Engineer: The target is a bacterial YdhG-like domain-containing protein.

Target sequence: MAASVFEDKATMPDDKMLAKALGKSNRLWQEIKKHLKAEYGELIEEWKFYGQKSGWILKTLLKKRNLFFFIPLKGSFHVSFVFGEKAVAAVEKSGLPKELITELKNARKYAEGRGLRIDVKNSADLEHIKKLVGIKVNN

Starting nanobody, numbered sequentially: EVQLVESGGGLVQPGGSLTLSCAASGFDFDLFSMAWYRQAPGKKRELVAFISSSGTTQYMDSVKGRFTISRDNAKNSVYLQMNSLRAEDTAVYYCAAAIFDGRPYSWGQGTLVTVSS

Computed backbone of the complex, before any changes:
């Protein structure tokens, strides 16, 4: 599991720190945020420190509902989802790459659902994220 | 450093009860889901009970109605009350912490529960 680039519990990340850490990947992060605002309105963002092994991770909510997490890395980032059974079924019918669907189906089921983590590297990954967020919102 | 320390295992007769405890340190306990897993000889480790950071619980079918998971965030502890124990419940029980995506973040060393007459 990749850990957040922000490892110092005493220092919550800000926008300048984030842009510096992400470098060229900041464009993809900002494109996701822009899409979500246009599609769903203002989202709530909360930085949380998930222990020394994981570091600072950005929790993204629509009202009270947790949608997904941004995990900032050096020069890149991951997006992580937790899907309930309805959403898992929707992902299976979505046309997303078989490897993503297989990863989700093989993930351990917990009370809140199954986890799926996406390494966001390019525009194709961005389109997968947009689809996955839509599934999370509607299910 | 992250530590999960289980206690409360032991030998018990069928129909008996045990309470397992898990003391956590080295992370912000309130943010984590907690779980109990077990592993019997020759079997895969399986999820027994799960409690989310918000208190939502899940149980494997064979323990529903007999086992209760709970957490005390003030004491950084999670518990498993095991009632009406059966021979099939014999296993090493592991405490686990999981973060937002459900993956185990950390594991305890395990505590042995033996159900035998």
């Amino acid at each position: 599991m990749a850990a957040s680039v922000f490892e110092d519990k005493a220092t919550m990340p800000d926008d300048k720190m984030l842009a510096k850490a992400l470098g060229k990947s900041n464009r993809l992060w900002q494109e996701i945020k822009k899409h979500l605002k246009a599609e769903y309105g203002e989202l709530i963002e909360e930085w949380k420190f998930y222990g020394q092994k994981s570091g600072w991770i950005l929790k993204t909510l629509l009202k009270k509902r947790n949608l997904f997490f941004f995990i900032p890395l050096k020069g890149s980032f991951h997006v992580s989802f937790v899907f309930g059974e309805k959403a898992v079924a929707a992902v299976e019918k979505s046309g997303l790459p078989k490897e993503l669907i297989t990863e989700l189906k093989n993930a351990r089921k917990y009370a809140e659902g199954r986890g799926l983590r996406i390494d966001v590297k390019n525009s194709a990954d961005l389109e997968h994220i947009k689809k996955l967020v839509g599934i999370k919102v509607n299910n | 450093e992250v530590q999960l320390v289980e206690s409360g295992g032991g030998l018990v007769q069928p129909g008996g009860s045990l309470t397992l405890s898990c003391a956590a340190s080295g992370f912000d306990f309130d943010l984590f889901s907690m779980a109990w897993y077990r592993q019997a000889p020759g079997k895969k480790r399986e999820l027994v009970a799960f409690i989310s950071s918000s208190g939502t619980t899940q149980y494997m079918d064979s323990v529903k109605g007999r086992f209760t998971i709970s957490r005390d965030n003030a004491k950084n502890s999670v518990y498993l009350q095991m009632n009406s124990l059966r021979a099939e419940d014999t296993a090493v029980y592991y405490c686990a912490a999981a973060i937002f995506d459900g993956r185990p973040y950390s594991w305890g060393q395990g505590t042995l529960v033996t159900v035998s007459s």

Analyst: The structures and binding effects described here are all computed predictions, not measurements.

Engineer: The first step is p.Tyr105Asp, in the binder's CDR3. What happens?

Analyst: Predicted affinity decreases relative to the starting design, which remains the reference, our best design so far. Tyr105 rests against target Lys53 and hydrogen-bonds to it through both backbone and side chain. Aspartate might seem a natural partner for lysine, but the variant has no reliable bound pose to support that pairing.

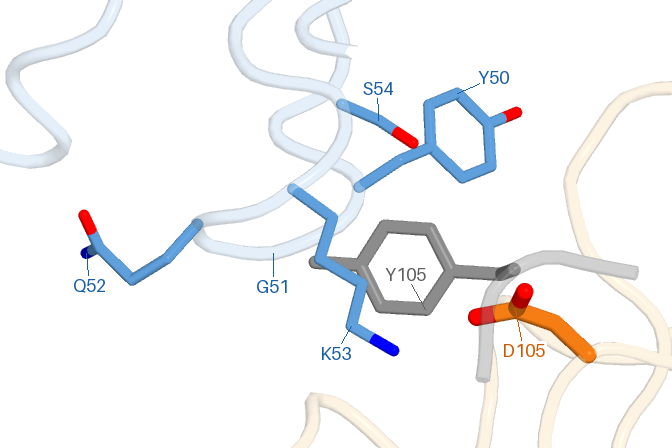
The p.Tyr105Asp site, with the old side chain in gray, the new one in orange, and target residues Tyr50 to Ser54 in blue. The close-ups each come from a single predicted structure, whose polar contacts are dashed; only those that persist from model to model count as bonds in the text.

Engineer: What about p.Phe100Ile, in the same loop?

Analyst: It is predicted to bind more weakly. Phe100 sits in a largely hydrophobic patch formed by target Tyr50, Ile57, Phe69, Ile71 and Ser80. The variant's placement is uncertain, but the smaller, branched isoleucine probably covers this patch less well than a flat ring.

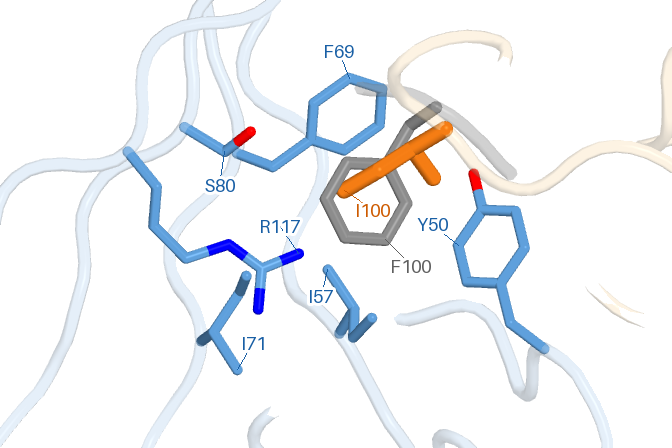
The p.Phe100Ile site among target Tyr50, Ile57, Phe69 and Ile71.

Engineer: And the CDR3 pair p.Gly102Leu/p.Tyr105Asp?

Analyst: That variant is less likely to bind, by the model. In the reference, the Gly102 backbone hydrogen-bonds to target Tyr110, while Tyr105 holds target Lys53. No dependable pose emerges for the pair. Since the aspartate is unfavorable alone, this says little about the leucine.

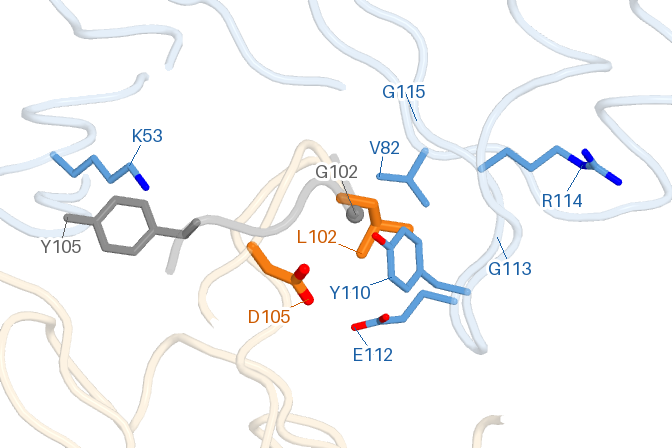
The p.Gly102Leu/p.Tyr105Asp sites with target Lys53, Val82 and Tyr110.

Engineer: How does p.Thr56Ser/p.Gly102Glu fare, spanning CDR2 and CDR3?

Analyst: It is expected to be a weaker binder. Thr56 leans on target Ala111, and serine lacks its methyl group. Glutamate at 102 could bring a negative charge near target Glu112. Either might hurt, but the mutations are not separated and the new contacts are uncertain.

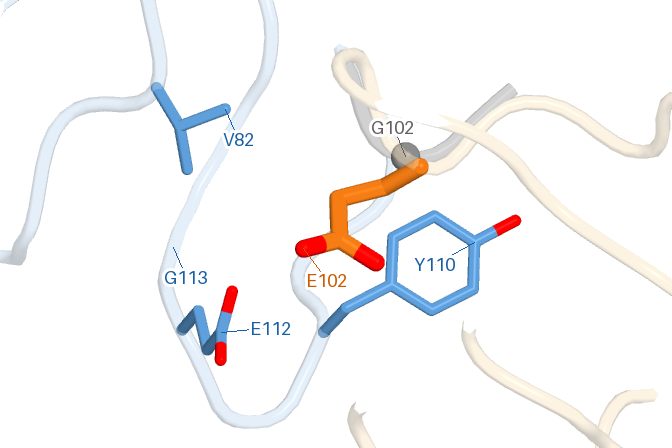
The p.Gly102Glu site beside target Val82, Tyr110, Glu112 and Gly113.

Engineer: Next is p.Phe100Val/p.Asp101Gln, at neighboring CDR3 positions.

Analyst: Predicted affinity decreases sharply. Valine offers the hydrophobic patch much less surface than Phe100, and neutral glutamine cannot reproduce the salt bridge from Asp101 to target Arg117. The model cannot place this variant with confidence, so a combined cost from both losses is an inference.

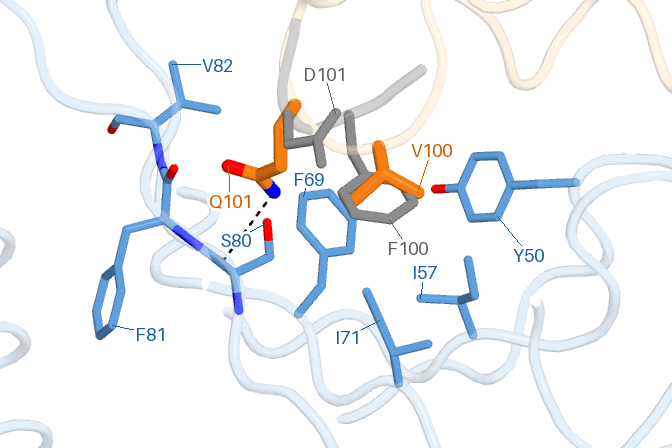
The p.Phe100Val/p.Asp101Gln sites with target Tyr50, Ile57, Phe69 and Ser80.

Engineer: What does p.Asp101Phe do alone?

Analyst: The variant is predicted to bind more weakly. An uncharged ring replaces the carboxylate that pairs with target Arg117, and no clear binding arrangement results. This suggests that extra hydrophobic bulk is no substitute for the charge pair.

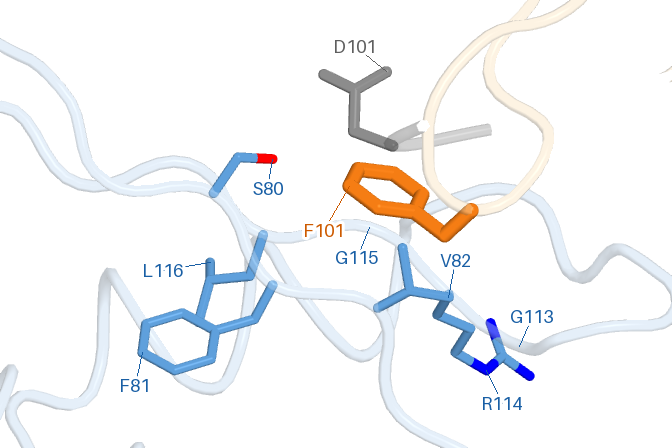
The p.Asp101Phe variant laid onto the reference pose, near target Ser80, Val82 and Arg114.

Engineer: And p.Ser52Gly/p.Asp101Pro, in CDR2 and CDR3?

Analyst: It is far less likely to bind, by the model. Ser52 touches and hydrogen-bonds to target Glu112, using a side chain that glycine lacks. Proline removes the charge facing target Arg117 and may also distort CDR3. There is no trustworthy pose, and the cost cannot be divided between them.

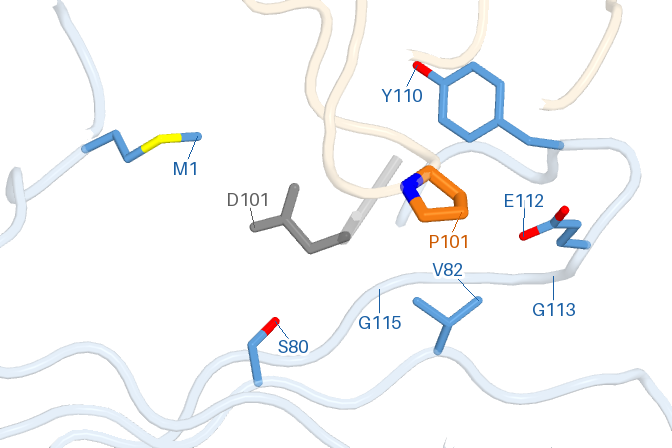
The p.Asp101Pro site overlaid on the reference pose, with target Ser80, Val82, Tyr110 and Glu112.

Engineer: What comes of p.Tyr105Phe?

Analyst: Predicted affinity decreases. Phenylalanine keeps the ring that lies against target Lys53 but lacks tyrosine's hydrogen-bonding hydroxyl. With the variant's pose unresolved, the contacts do not establish whether that difference explains the result.

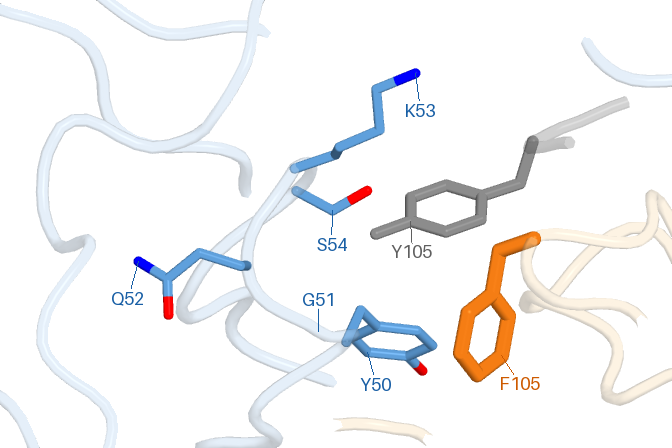
The p.Tyr105Phe site along the target loop from Tyr50 to Ser54.

Engineer: How about p.Phe50Lys, in CDR2?

Analyst: It is expected to be a much weaker binder. The binder's Phe50 lies against target Tyr110 and Ala111. Lysine gives no convincing pose, plausibly because a flexible, charged side chain is costly to bury against those ring and methyl surfaces. The starting design is still the reference.

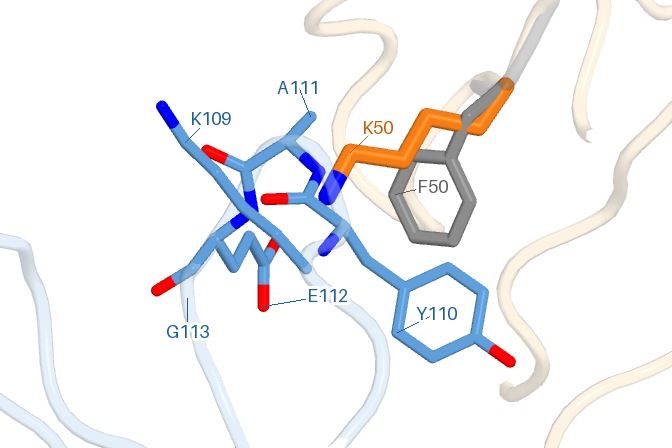
The p.Phe50Lys variant laid onto the reference pose, beside target Tyr110, Ala111 and Glu112.

Engineer: What happens with p.Pro104Ile, in CDR3?

Analyst: Predicted affinity increases, and this becomes the reference. Proline only grazes target Tyr110, and isoleucine only grazes target Met1, so direct contacts do not explain the gain. Elsewhere, Phe100 gains a backbone hydrogen bond to target Tyr110 and loses contact with target Ile71. Removing proline's constraint may let the loop settle differently.

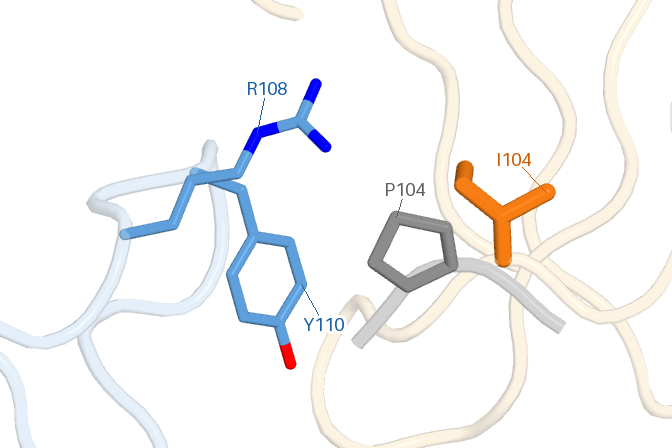
The p.Pro104Ile site with target Arg108 and Tyr110.

Engineer: On that background, what about p.Phe100Pro/p.Gly102Leu?

Analyst: The pair is predicted to bind more weakly. Pro100 still touches target Tyr50 and Phe69, but loses target Ile57 and the backbone hydrogen bond to target Tyr110. Leu102 packs against target Val82 and Tyr110, where glycine made little contact. Losing the Phe100 ring is the likelier cause, given the earlier replacements there.

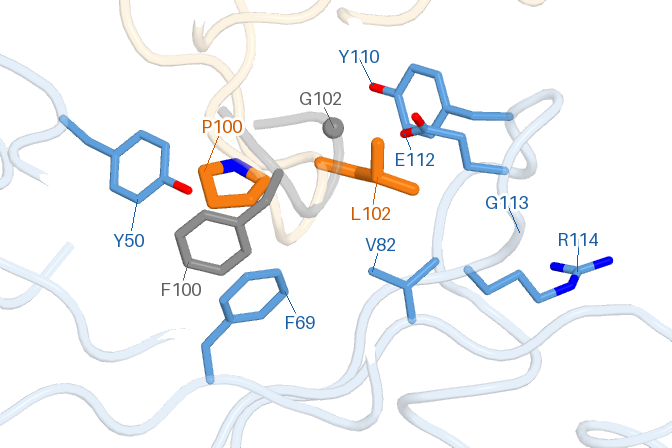
The p.Phe100Pro/p.Gly102Leu sites with target Tyr50, Phe69, Val82 and Tyr110.

Engineer: And p.Ser53Thr/p.Gly102Leu, in CDR2 and CDR3?

Analyst: This pair is predicted to bind more tightly, and both mutations join the reference. Leu102 nestles against target Val82, Tyr110, Glu112 and Gly113, apparently filling space that glycine leaves open. Thr53 just brushes target Glu112, where serine had no steady contact. Binder Tyr37 and Leu47 also engage target Tyr110 as the Phe100 backbone bond disappears, and binder Ser33 replaces Ser52 in hydrogen-bonding to target Glu112. The contacts point to leucine, but no step isolates it.

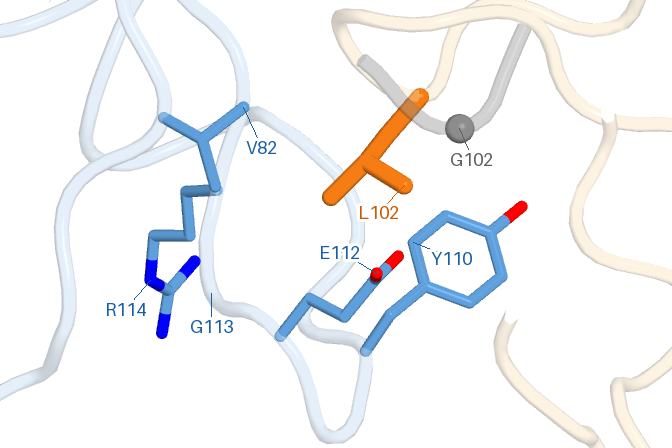
The p.Gly102Leu site with target Val82, Tyr110, Glu112 and Gly113.

Engineer: What does p.Gln58Val do in CDR2?

Analyst: Predicted affinity decreases steeply. Gln58 hydrogen-bonds to the backbone of target Lys109 and Ala111 and lies against target Tyr110 and Ala111. Valine retains only the Ala111 packing, which binder Thr56 now shares. This stretch of target backbone seems to need a long side chain with a polar tip.

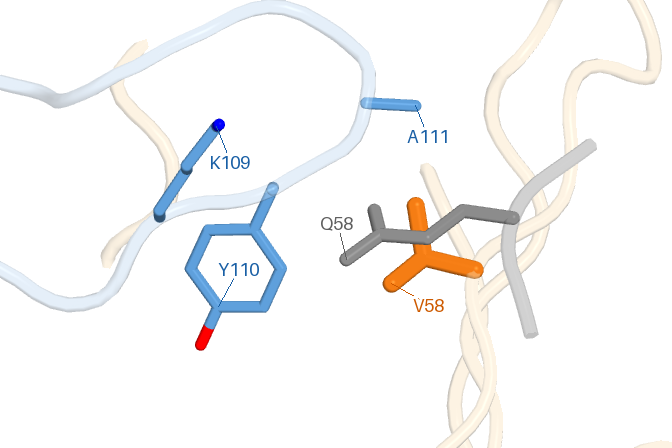
The p.Gln58Val site beside target Lys109, Tyr110 and Ala111.

Engineer: Staying in CDR2, how does p.Ser52Asn fare?

Analyst: It is less likely to bind, by the model. Asparagine keeps serine's contact with target Glu112 and adds a hydrogen bond, but binder Ser33 loses its own bond to that glutamate. One bond is traded for another, and the larger side chain may fit less comfortably.

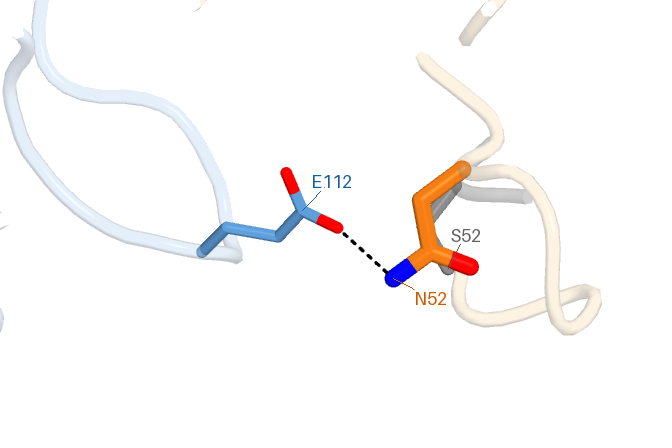
The p.Ser52Asn site with target Glu112.

Engineer: What about p.Ala98Ile, in CDR3?

Analyst: It is expected to be a stronger binder and becomes the reference. Alanine makes no lasting contact, whereas isoleucine reaches target Tyr110. The added nonpolar surface probably helps enclose a ring that binder Leu47, Phe50 and Leu102 already touch.

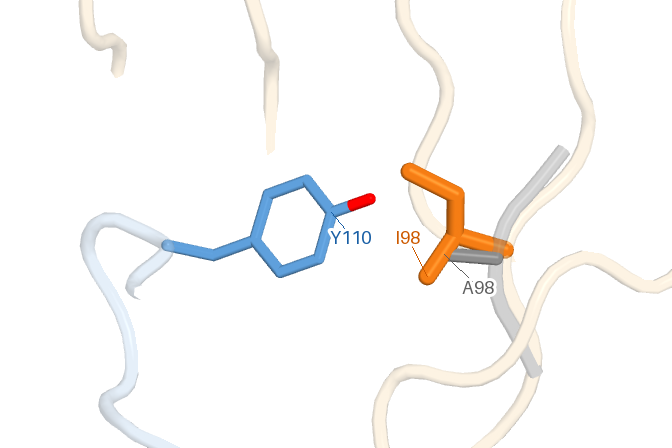
The p.Ala98Ile site with target Tyr110.

Engineer: And p.Tyr105Ile?

Analyst: Predicted affinity is essentially unchanged, so the reference keeps tyrosine. Ile105 preserves the backbone hydrogen bond to target Lys53, but gives up packing against target Gly51 and Lys53, along with side-chain bonds to the backbone of target Gln52 and Lys53. Those contacts appear dispensable here. Aspartate and phenylalanine were placed in the starting design, which may be less tolerant.

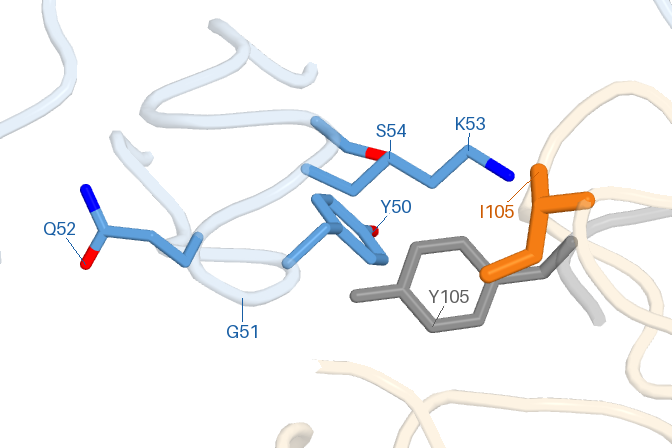
The p.Tyr105Ile site beside target Gly51, Gln52 and Lys53.

Engineer: Which design ranks highest overall?

Analyst: The one carrying p.Ser53Thr/p.Ala98Ile/p.Gly102Leu/p.Pro104Ile. It is predicted to bind far more tightly than the start, and its interface is modelled with confidence.

Final sequence: EVQLVESGGGLVQPGGSLTLSCAASGFDFDLFSMAWYRQAPGKKRELVAFISTSGTTQYMDSVKGRFTISRDNAKNSVYLQMNSLRAEDTAVYYCAAIIFDLRIYSWGQGTLVTVSS

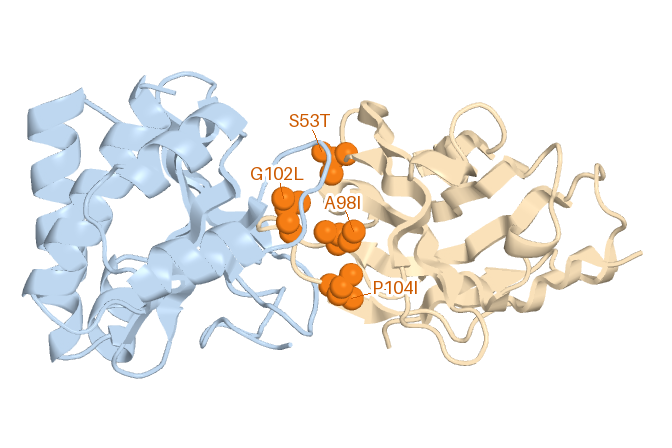
The whole final complex, with the target in pale blue, the binder in pale orange, and side chains that differ from the start as orange spheres.

Engineer: So what does this target want from a binder?

Analyst: The predictions favor an aromatic ring at binder position 100 for the patch of target Tyr50, Ile57, Phe69 and Ile71, next to an aspartate at 101 for target Arg117. Around target Tyr110 they favor hydrophobic side chains: Phe50, Ile98 and probably Leu102, whose gain comes together with Thr53. Binder Gln58 supplies polar reach to that target loop's backbone, and a small serine at 52 suits target Glu112. Isoleucine is preferred to proline at 104, perhaps for loop shape, while 105 accepts tyrosine or isoleucine in the final design.

They disfavor shrinking binder Phe100, removing the charge of Asp101, putting lysine at 50, shortening Gln58 to valine or enlarging Ser52 to asparagine. Aspartate and phenylalanine at 105 are also disfavored, at least in the starting design.